Substitutions in a nanobody designed against a cyanobacterial FeS-binding protein

The target was an FeS-binding protein from Cyanobacteriota: MSTIVYVCTTCASTWQNGKKVGTSGGEILLATLEAENGTTNLTIKPVNCMSACSHACCVAFAAPGKYSYIFGDLHPEVAGDILDCARTYDTKTDGMIGWNERPEALKKTLIARLPAL

Starting nanobody, numbered sequentially along the chain: QVQLVESGGGLVQAGGSLRLSCAASGNYSKVYVVGWYRQTPGSQRELVATILRIEDKDAGNTNYVDSVKGRFTISGDNAKNTVYLQMSSLKPEDTAVYYCNLETMLRGARYVYSYWGQGTQVTVSS

Structure prediction before any mutation:
Amino acid sequence: MSTIVYVCTTCASTWQNGKKVGTSGGEILLATLEAENGTTNLTIKPVNCMSACSHACCVAFAAPGKYSYIFGDLHPEVAGDILDCARTYDTKTDGMIGWNERPEALKKTLIARLPAL
Amino acid sequence: QVQLVESGGGLVQAGGSLRLSCAASGNYSKVYVVGWYRQTPGSQRELVATILRIEDKDAGNTNYVDSVKGRFTISGDNAKNTVYLQMSSLKPEDTAVYYCNLETMLRGARYVYSYWGQGTQVTVSS
């Protein structure tokens, strides 16, 4: 199984009368990641919520047997950095990414790291 | 602040073609989505097509409503900061006011800003 990059598509949404209006920031980020993804080892998957609503936009890296990472405060403009970091994650047997291996946009934006199941 | 100016509407015979233009100006993100919407009297605006725009790169993903697939093409020109809707094989059912929409997430924002142009009339006669 390849590395999965989860993207929260409800992050940065506008709501009117209980209904989502327009395109969310997460949807813009998802589309940007898909447009810039040049590797077959990364799977980009939408997800409805990762409990980081105050820190849009959010993504997560996950793979079997590896640590999982959740990042927030990501703007769609940093999609390239997200993909670079995900590619580095993919090379790690346990998913552990060193501080100096993370692009600047992903150094202080880590929300959580979870051990492998 | 973003401003959008549509142009290219008009009267055309069924089977004909038109190209709509949406010129964007103002301060917004390097990544944004431009959409064309249309509206007939008494109805809500409906999506026609969208294009993802990334500054200094080729146009990103495009999407179309089923009723225009194969007939309409959305494209962009980064040098002119303009998005086009090329409409071919026009039908009387395509008659509507066409609106340009730009959606972008400004840095530091918690949501997407949405901007609209004033609309341009497209009339397709039988």

All structures and effects described here came from computation, and none was measured experimentally.

Trial 1. Binder Leu52, which lay against target Ala31 and Thr32, was changed to Gly, and Arg110, which bonded to the target's Asp73 and Ser54 backbone, to Thr. Predicted binding was greatly reduced, and the starting design remained the template. No reliable binding mode emerged; the shorter residues probably could not replace those contacts.

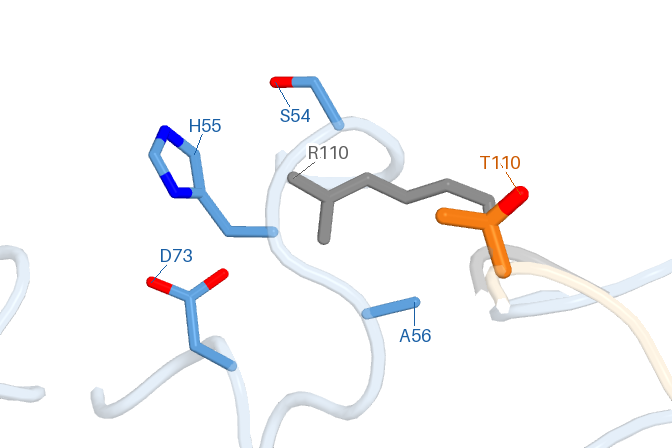
Arg110 (old side chain, gray) to Thr (new, orange), with target Ser54, His55, Ala56 and Asp73 (blue). Each close-up shows one of several predicted models, with close polar atoms joined by dashes; only those that persist from model to model count as bonds in the text.

Trial 2. The substitutions were Arg53 to Ile, Asp56 to Gly, Arg107 to Ile and Tyr111 to Lys. The first two sites lacked steady contacts, Arg107 formed a salt bridge with target Glu77, and Tyr111 grazed target residues 12–14. The modelled interface improved, and this variant became the template. Only Ile107 made a substantial new contact, against target His75, suggesting that packing could replace the salt bridge, although its contribution was not isolated.

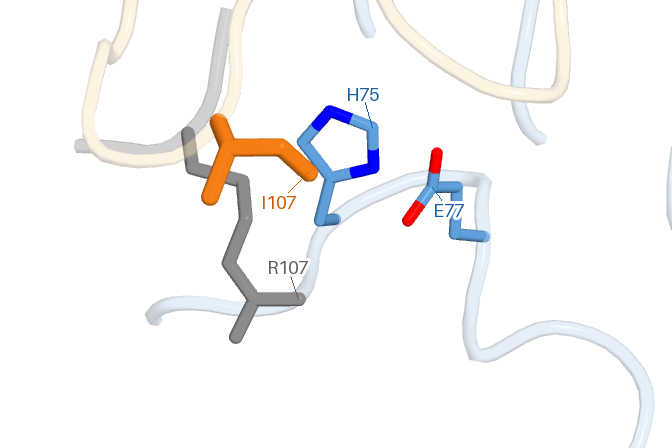
Arg107 to Ile, with target His75 and Glu77.

Trial 3. Leu52 to Ala shortened a side chain resting on target Ala31, and Glu103 to Asp shortened one hydrogen-bonded to target Thr23. The variant was a poorer predicted binder and was dropped. Asp103 kept the hydrogen bonds, but Ala52 hardly reached Ala31. Despite gains elsewhere, binder Val31, Ile54 and Met105 lost some packing, perhaps because the nanobody shifted.

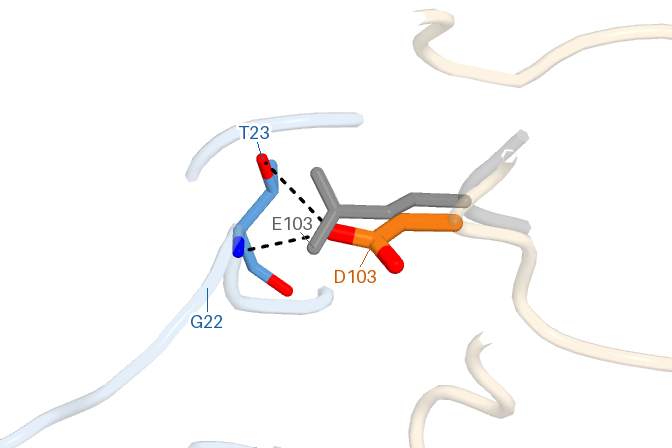
Glu103 to Asp, with target Gly22 and Thr23.

Trial 4. Leu52 to Arg and Glu103 to Gln altered the same sites, alongside Met105 to Tyr and Ile107 to Glu. Met105 lay among target Ala12, Cys57, His75 and Pro76, and Ile107 against His75. A large predicted loss left the template in place. The complex could not be modelled confidently; placing charges at nonpolar contacts may have contributed.

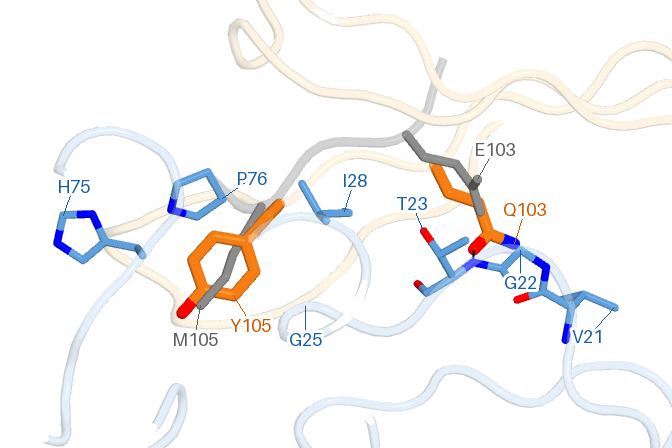
Met105 to Tyr and Glu103 to Gln, near target Thr23, His75 and Pro76.

Trial 5. Ser29 to Tyr, Glu103 to Leu, Leu106 to Phe and Val112 to Gln were combined. Ser29 and Glu103 hydrogen-bonded to target Glu77 and Thr23, respectively, Leu106 brushed target His75, and Val112 contacted target Ser24 and Ile28. The variant was expected to be a much weaker binder and was discarded. Its placement was uncertain, but leucine could not have supplied glutamate's side-chain hydrogen bonds.

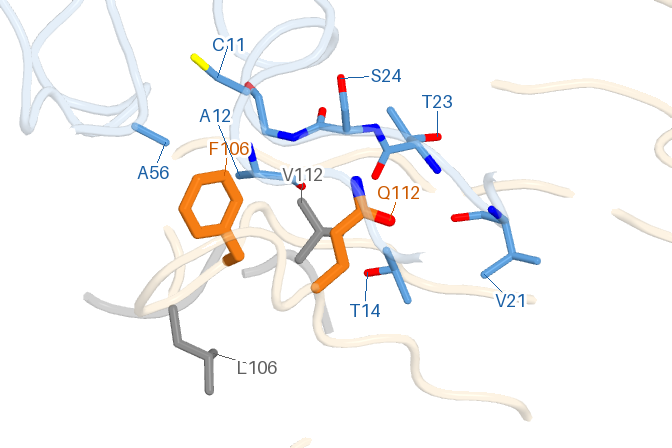
Val112 to Gln and Leu106 to Phe, overlaid on the template's pose, near target Ala12, Thr23 and Ser24.

Trial 6. This trial made Ile54 to Pro, Glu103 to Lys, Arg110 to Tyr and Val112 to Ile. The old residues touched, in order, target Thr32 and Glu36; Thr23; Asp73; and Ser24 and Ile28. The modelled interface deteriorated sharply, so the template stood. No dependable pose was found. Charge reversal at 103 and removal of the Arg110 salt bridge were plausible causes.

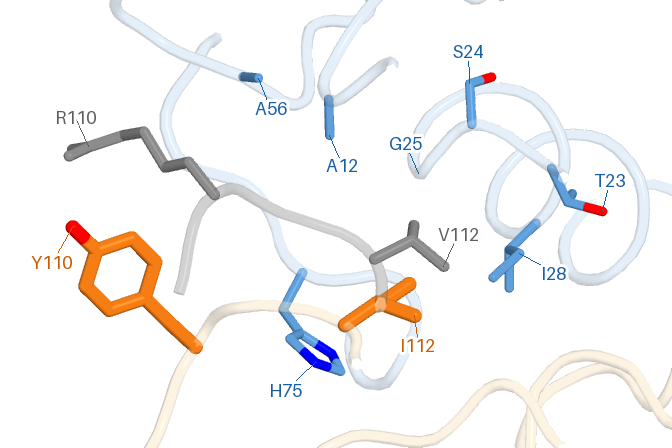
Arg110 to Tyr and Val112 to Ile, overlaid on the template's pose, near target Ser24, Ile28 and Ala56.

Trial 7. Ser29 to Gly and Lys30 to Ile replaced partners of target Glu77, while Leu52 to Ile and Leu106 to Phe altered neighbors of target Ala31 and His75. The result was a far poorer predicted binder and was not kept. Without a trustworthy complex, disturbed hydrogen bonding to Glu77 remained only a possible explanation.

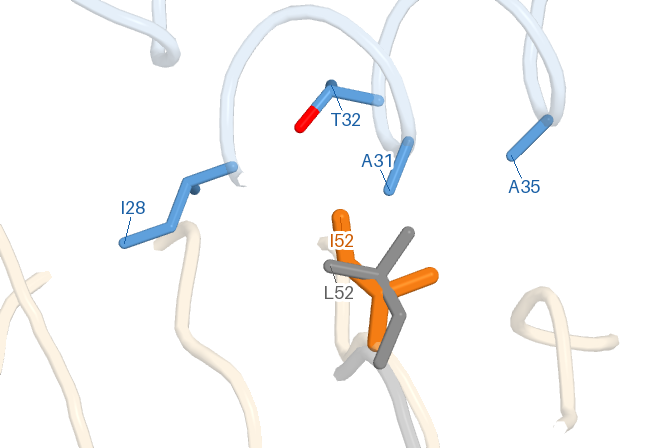
Leu52 to Ile, with target Ile28, Ala31, Thr32 and Ala35.

Trial 8. The substitutions were Ser29 to Gln, Val31 to Ala, Leu52 to Met and Ile107 to Phe. The old residues contacted, in order, target Glu77; Thr32, Pro76 and Glu77; Ala31; and His75. Predicted binding was essentially unchanged, and the template was retained. Gln29 and binder Ala31 made only glancing contacts, Met52 preserved its packing, and Phe107 engaged both His75 and Glu77. Gains and losses apparently balanced.

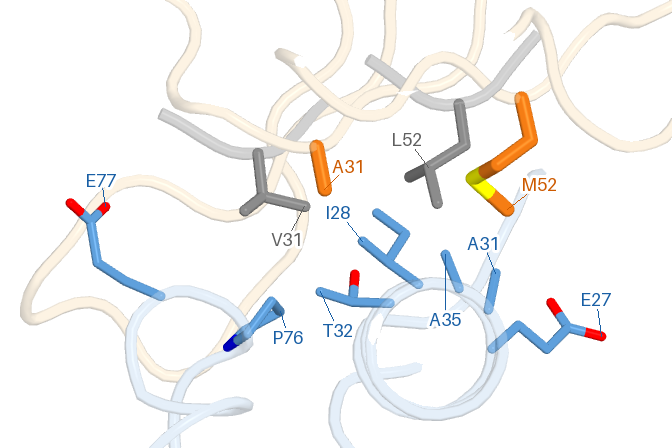
Val31 to Ala and Leu52 to Met, near target Ala31, Thr32 and Pro76.

Trial 9. Met105 to Phe was paired with Leu106 to Pro. Met105 sat among target Ala12, Cys57, His75 and Pro76, while Leu106 grazed His75. A large predicted gain made this the new template. Phe105 kept that packing and also reached target Gly25. Pro106 and binder Ala109 took over backbone hydrogen bonding to His75, and Ile107 moved onto target Glu77, which lost its bond to Ser29. The ring may have filled the pocket better while proline stiffened the loop.

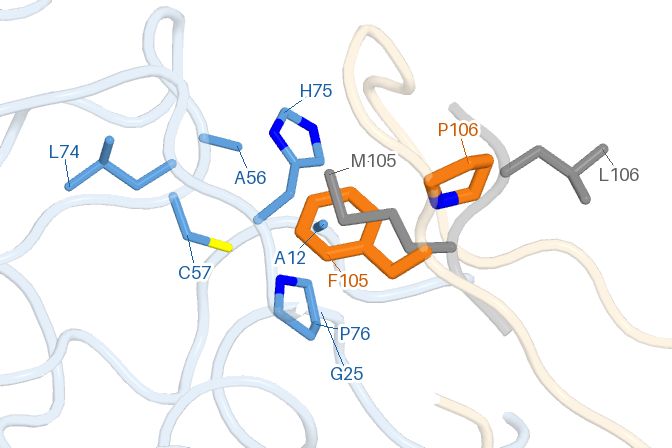
Met105 to Phe and Leu106 to Pro, near target Ala12, Gly25, Cys57 and His75.

Trial 10. Val33 to Tyr, Ile54 to Leu and Gly108 to Asp, at sites touching target Ile28, Thr32 and (lightly) His75, accompanied Phe105 to Met in the pocket. Predicted binding was reduced, and the variant was set aside. Tyr33 broadened its packing, but Met105 did not reach target Gly25, Leu54 made only slight contact and Asp108 had no steady partner. This was consistent with a preference for Phe105, without proving it.

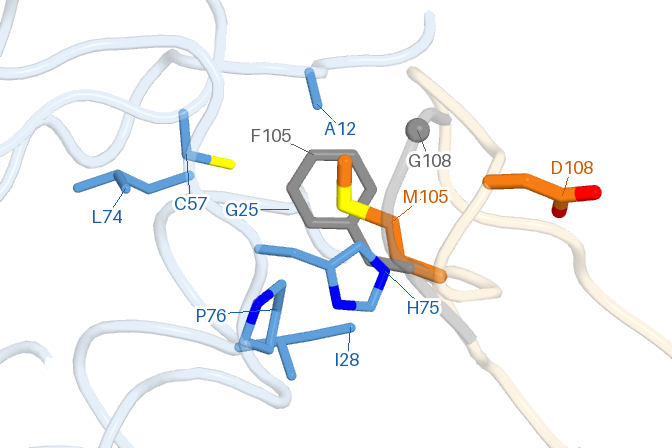
Phe105 to Met and Gly108 to Asp, near target Gly25, Cys57 and His75.

Trial 11. Ser29 to Phe, Glu55 to Arg, Lys57 to Arg and Asp58 to Pro were introduced. Ser29 grazed target Glu77, Lys57 hydrogen-bonded to the target's Ala35 backbone, and the others lacked steady contacts. This was a better predicted binder and became the template. Of the new residues only Arg55 engaged the target, through a salt bridge to Glu36, which binder Ile54 also contacted again. Better charge complementarity was a likely contributor.

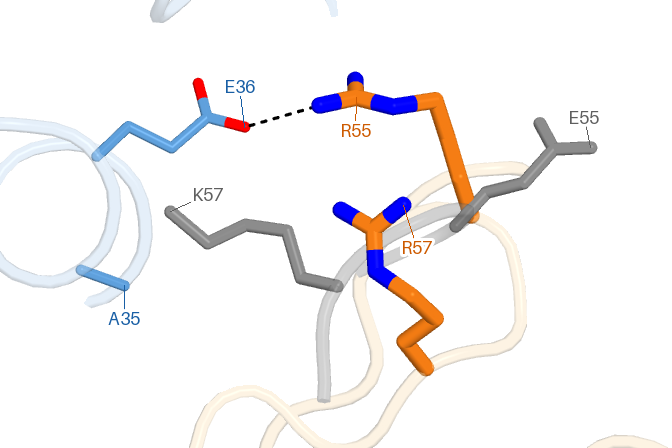
Glu55 to Arg and Lys57 to Arg, with target Ala35 and Glu36.

Trial 12. Val33 to Ile enlarged a residue resting on target Ile28, and Tyr113 to Glu changed one without steady contacts. The modelled interface held about level, and the template stayed. Ile33 only skimmed target Thr23 and Ile28, and Glu113 found no partner, suggesting some tolerance at both sites.

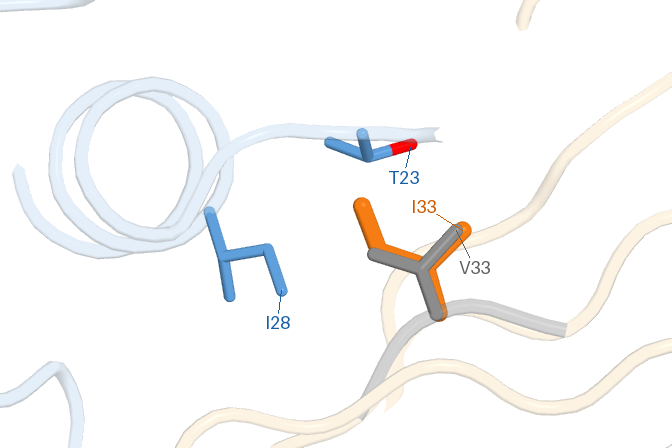
Val33 to Ile, with target Thr23 and Ile28.

Trial 13. Ile54 to Phe, Gly108 to Asn, Ala109 to Leu and Lys111 to Arg were combined. Ile54 contacted target Thr32 and Glu36, Gly108 brushed target His75, the Ala109 backbone bonded to that histidine, and Lys111 grazed target Ala12. The predicted loss was large, and nothing was carried forward. All those contacts persisted, and the Glu36 salt bridge merely passed from Arg55 to Arg57, so the contacts did not explain the result.

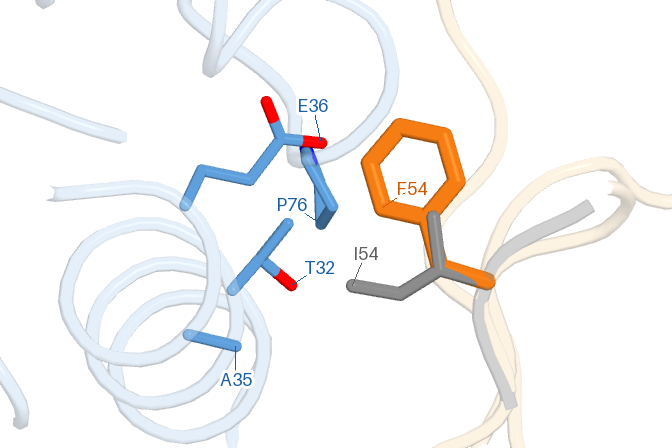
Ile54 to Phe, near target Thr32, Ala35 and Glu36.

Trial 14. Phe105 to Tyr in the pocket came with Thr104 to Leu, Ile107 to Thr and Val112 to Met. Thr104 grazed target Ile28, Ile107 lay against target Glu77, and Val112 against target Ser24 and Ile28. Expected to be a much weaker binder, the variant was dropped. Tyr105 hydrogen-bonded to the target's Ala56 backbone and Thr107 to Glu77, but binder positions 30 and 107 lost their Glu77 packing. Burying hydroxyl groups may have cost more than the bonds returned.

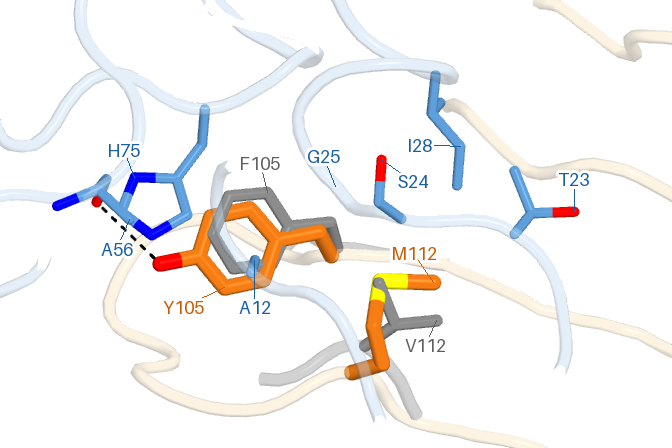
Phe105 to Tyr and Val112 to Met, near target Ser24, Ile28 and Ala56.

Trial 15. Lys30 to Tyr and Ile107 to Asn changed residues lying against target Glu77, Arg55 to Lys changed the partner of target Glu36, and Phe105 to Tyr again altered the pocket residue. The modelled interface deteriorated, and the template was kept. Tyr105 and Asn107 made side-chain hydrogen bonds and Tyr30 maintained packing, but Lys55 formed no salt bridge, a loss that may have outweighed them.

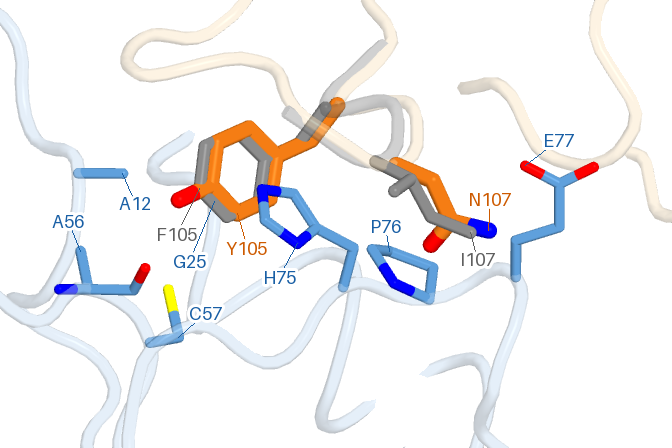
Phe105 to Tyr and Ile107 to Asn, near target Ala56, His75 and Glu77.

Trial 16. The substitutions were Arg55 to Thr, Thr104 to Leu, Phe105 to Trp and Val112 to Ile. Arg55 paired with target Glu36, Phe105 occupied the pocket, and the other two adjoined target Ile28. Predicted binding was severely reduced, leaving the template unchanged. No convincing pose was obtained; tryptophan may have been too bulky, and threonine could not form the salt bridge.

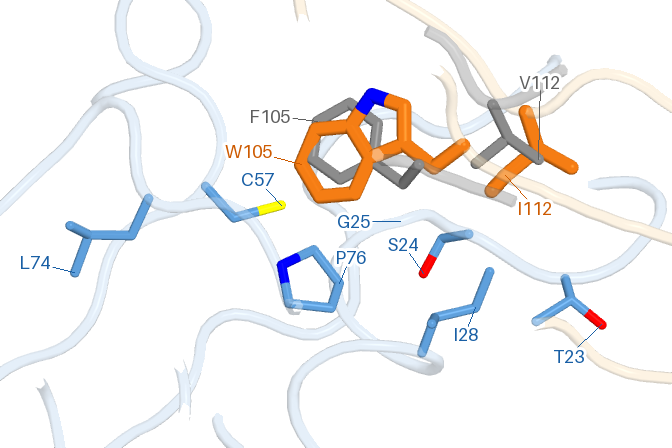
Phe105 to Trp and Val112 to Ile, near target Gly25, Ile28, Cys57 and Pro76.

The best design carried the substitutions of trials 2, 9 and 11. It had a confidently modelled interface and was a far better predicted binder than the starting nanobody.

Final sequence: QVQLVESGGGLVQAGGSLRLSCAASGNYFKVYVVGWYRQTPGSQRELVATILIIRGRPAGNTNYVDSVKGRFTISGDNAKNTVYLQMSSLKPEDTAVYYCNLETFPIGARKVYSYWGQGTQVTVSS

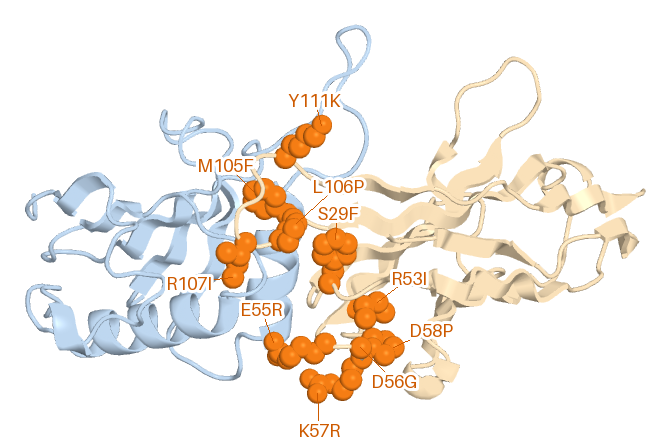
The final complex, with the target pale blue, the binder pale orange and side chains differing from the start as orange spheres.

Overall, the predictions favored an interface centered on the nanobody's CDR3 loop. Nonpolar Phe105 filled the pocket lined by target Ala12, Gly25, Cys57, His75 and Pro76, while the backbones of Pro106, Ile107 and Ala109 bonded to target His75 or Glu77. A carboxylate at binder position 103 hydrogen-bonded to target Thr23. Aliphatic side chains at binder positions 31, 33, 52, 54 and 112 covered the target helix from Ile28 to Glu36, positively charged Arg55 paired with Glu36, and Lys30 rested on Glu77.

The predictions disfavored variants with Tyr or Trp at 105, no carboxylate at 103, or a very small or charged residue at 52, and extra hydrogen bonds did not ensure a gain. Because every trial combined substitutions, these preferences for individual positions remained inferences.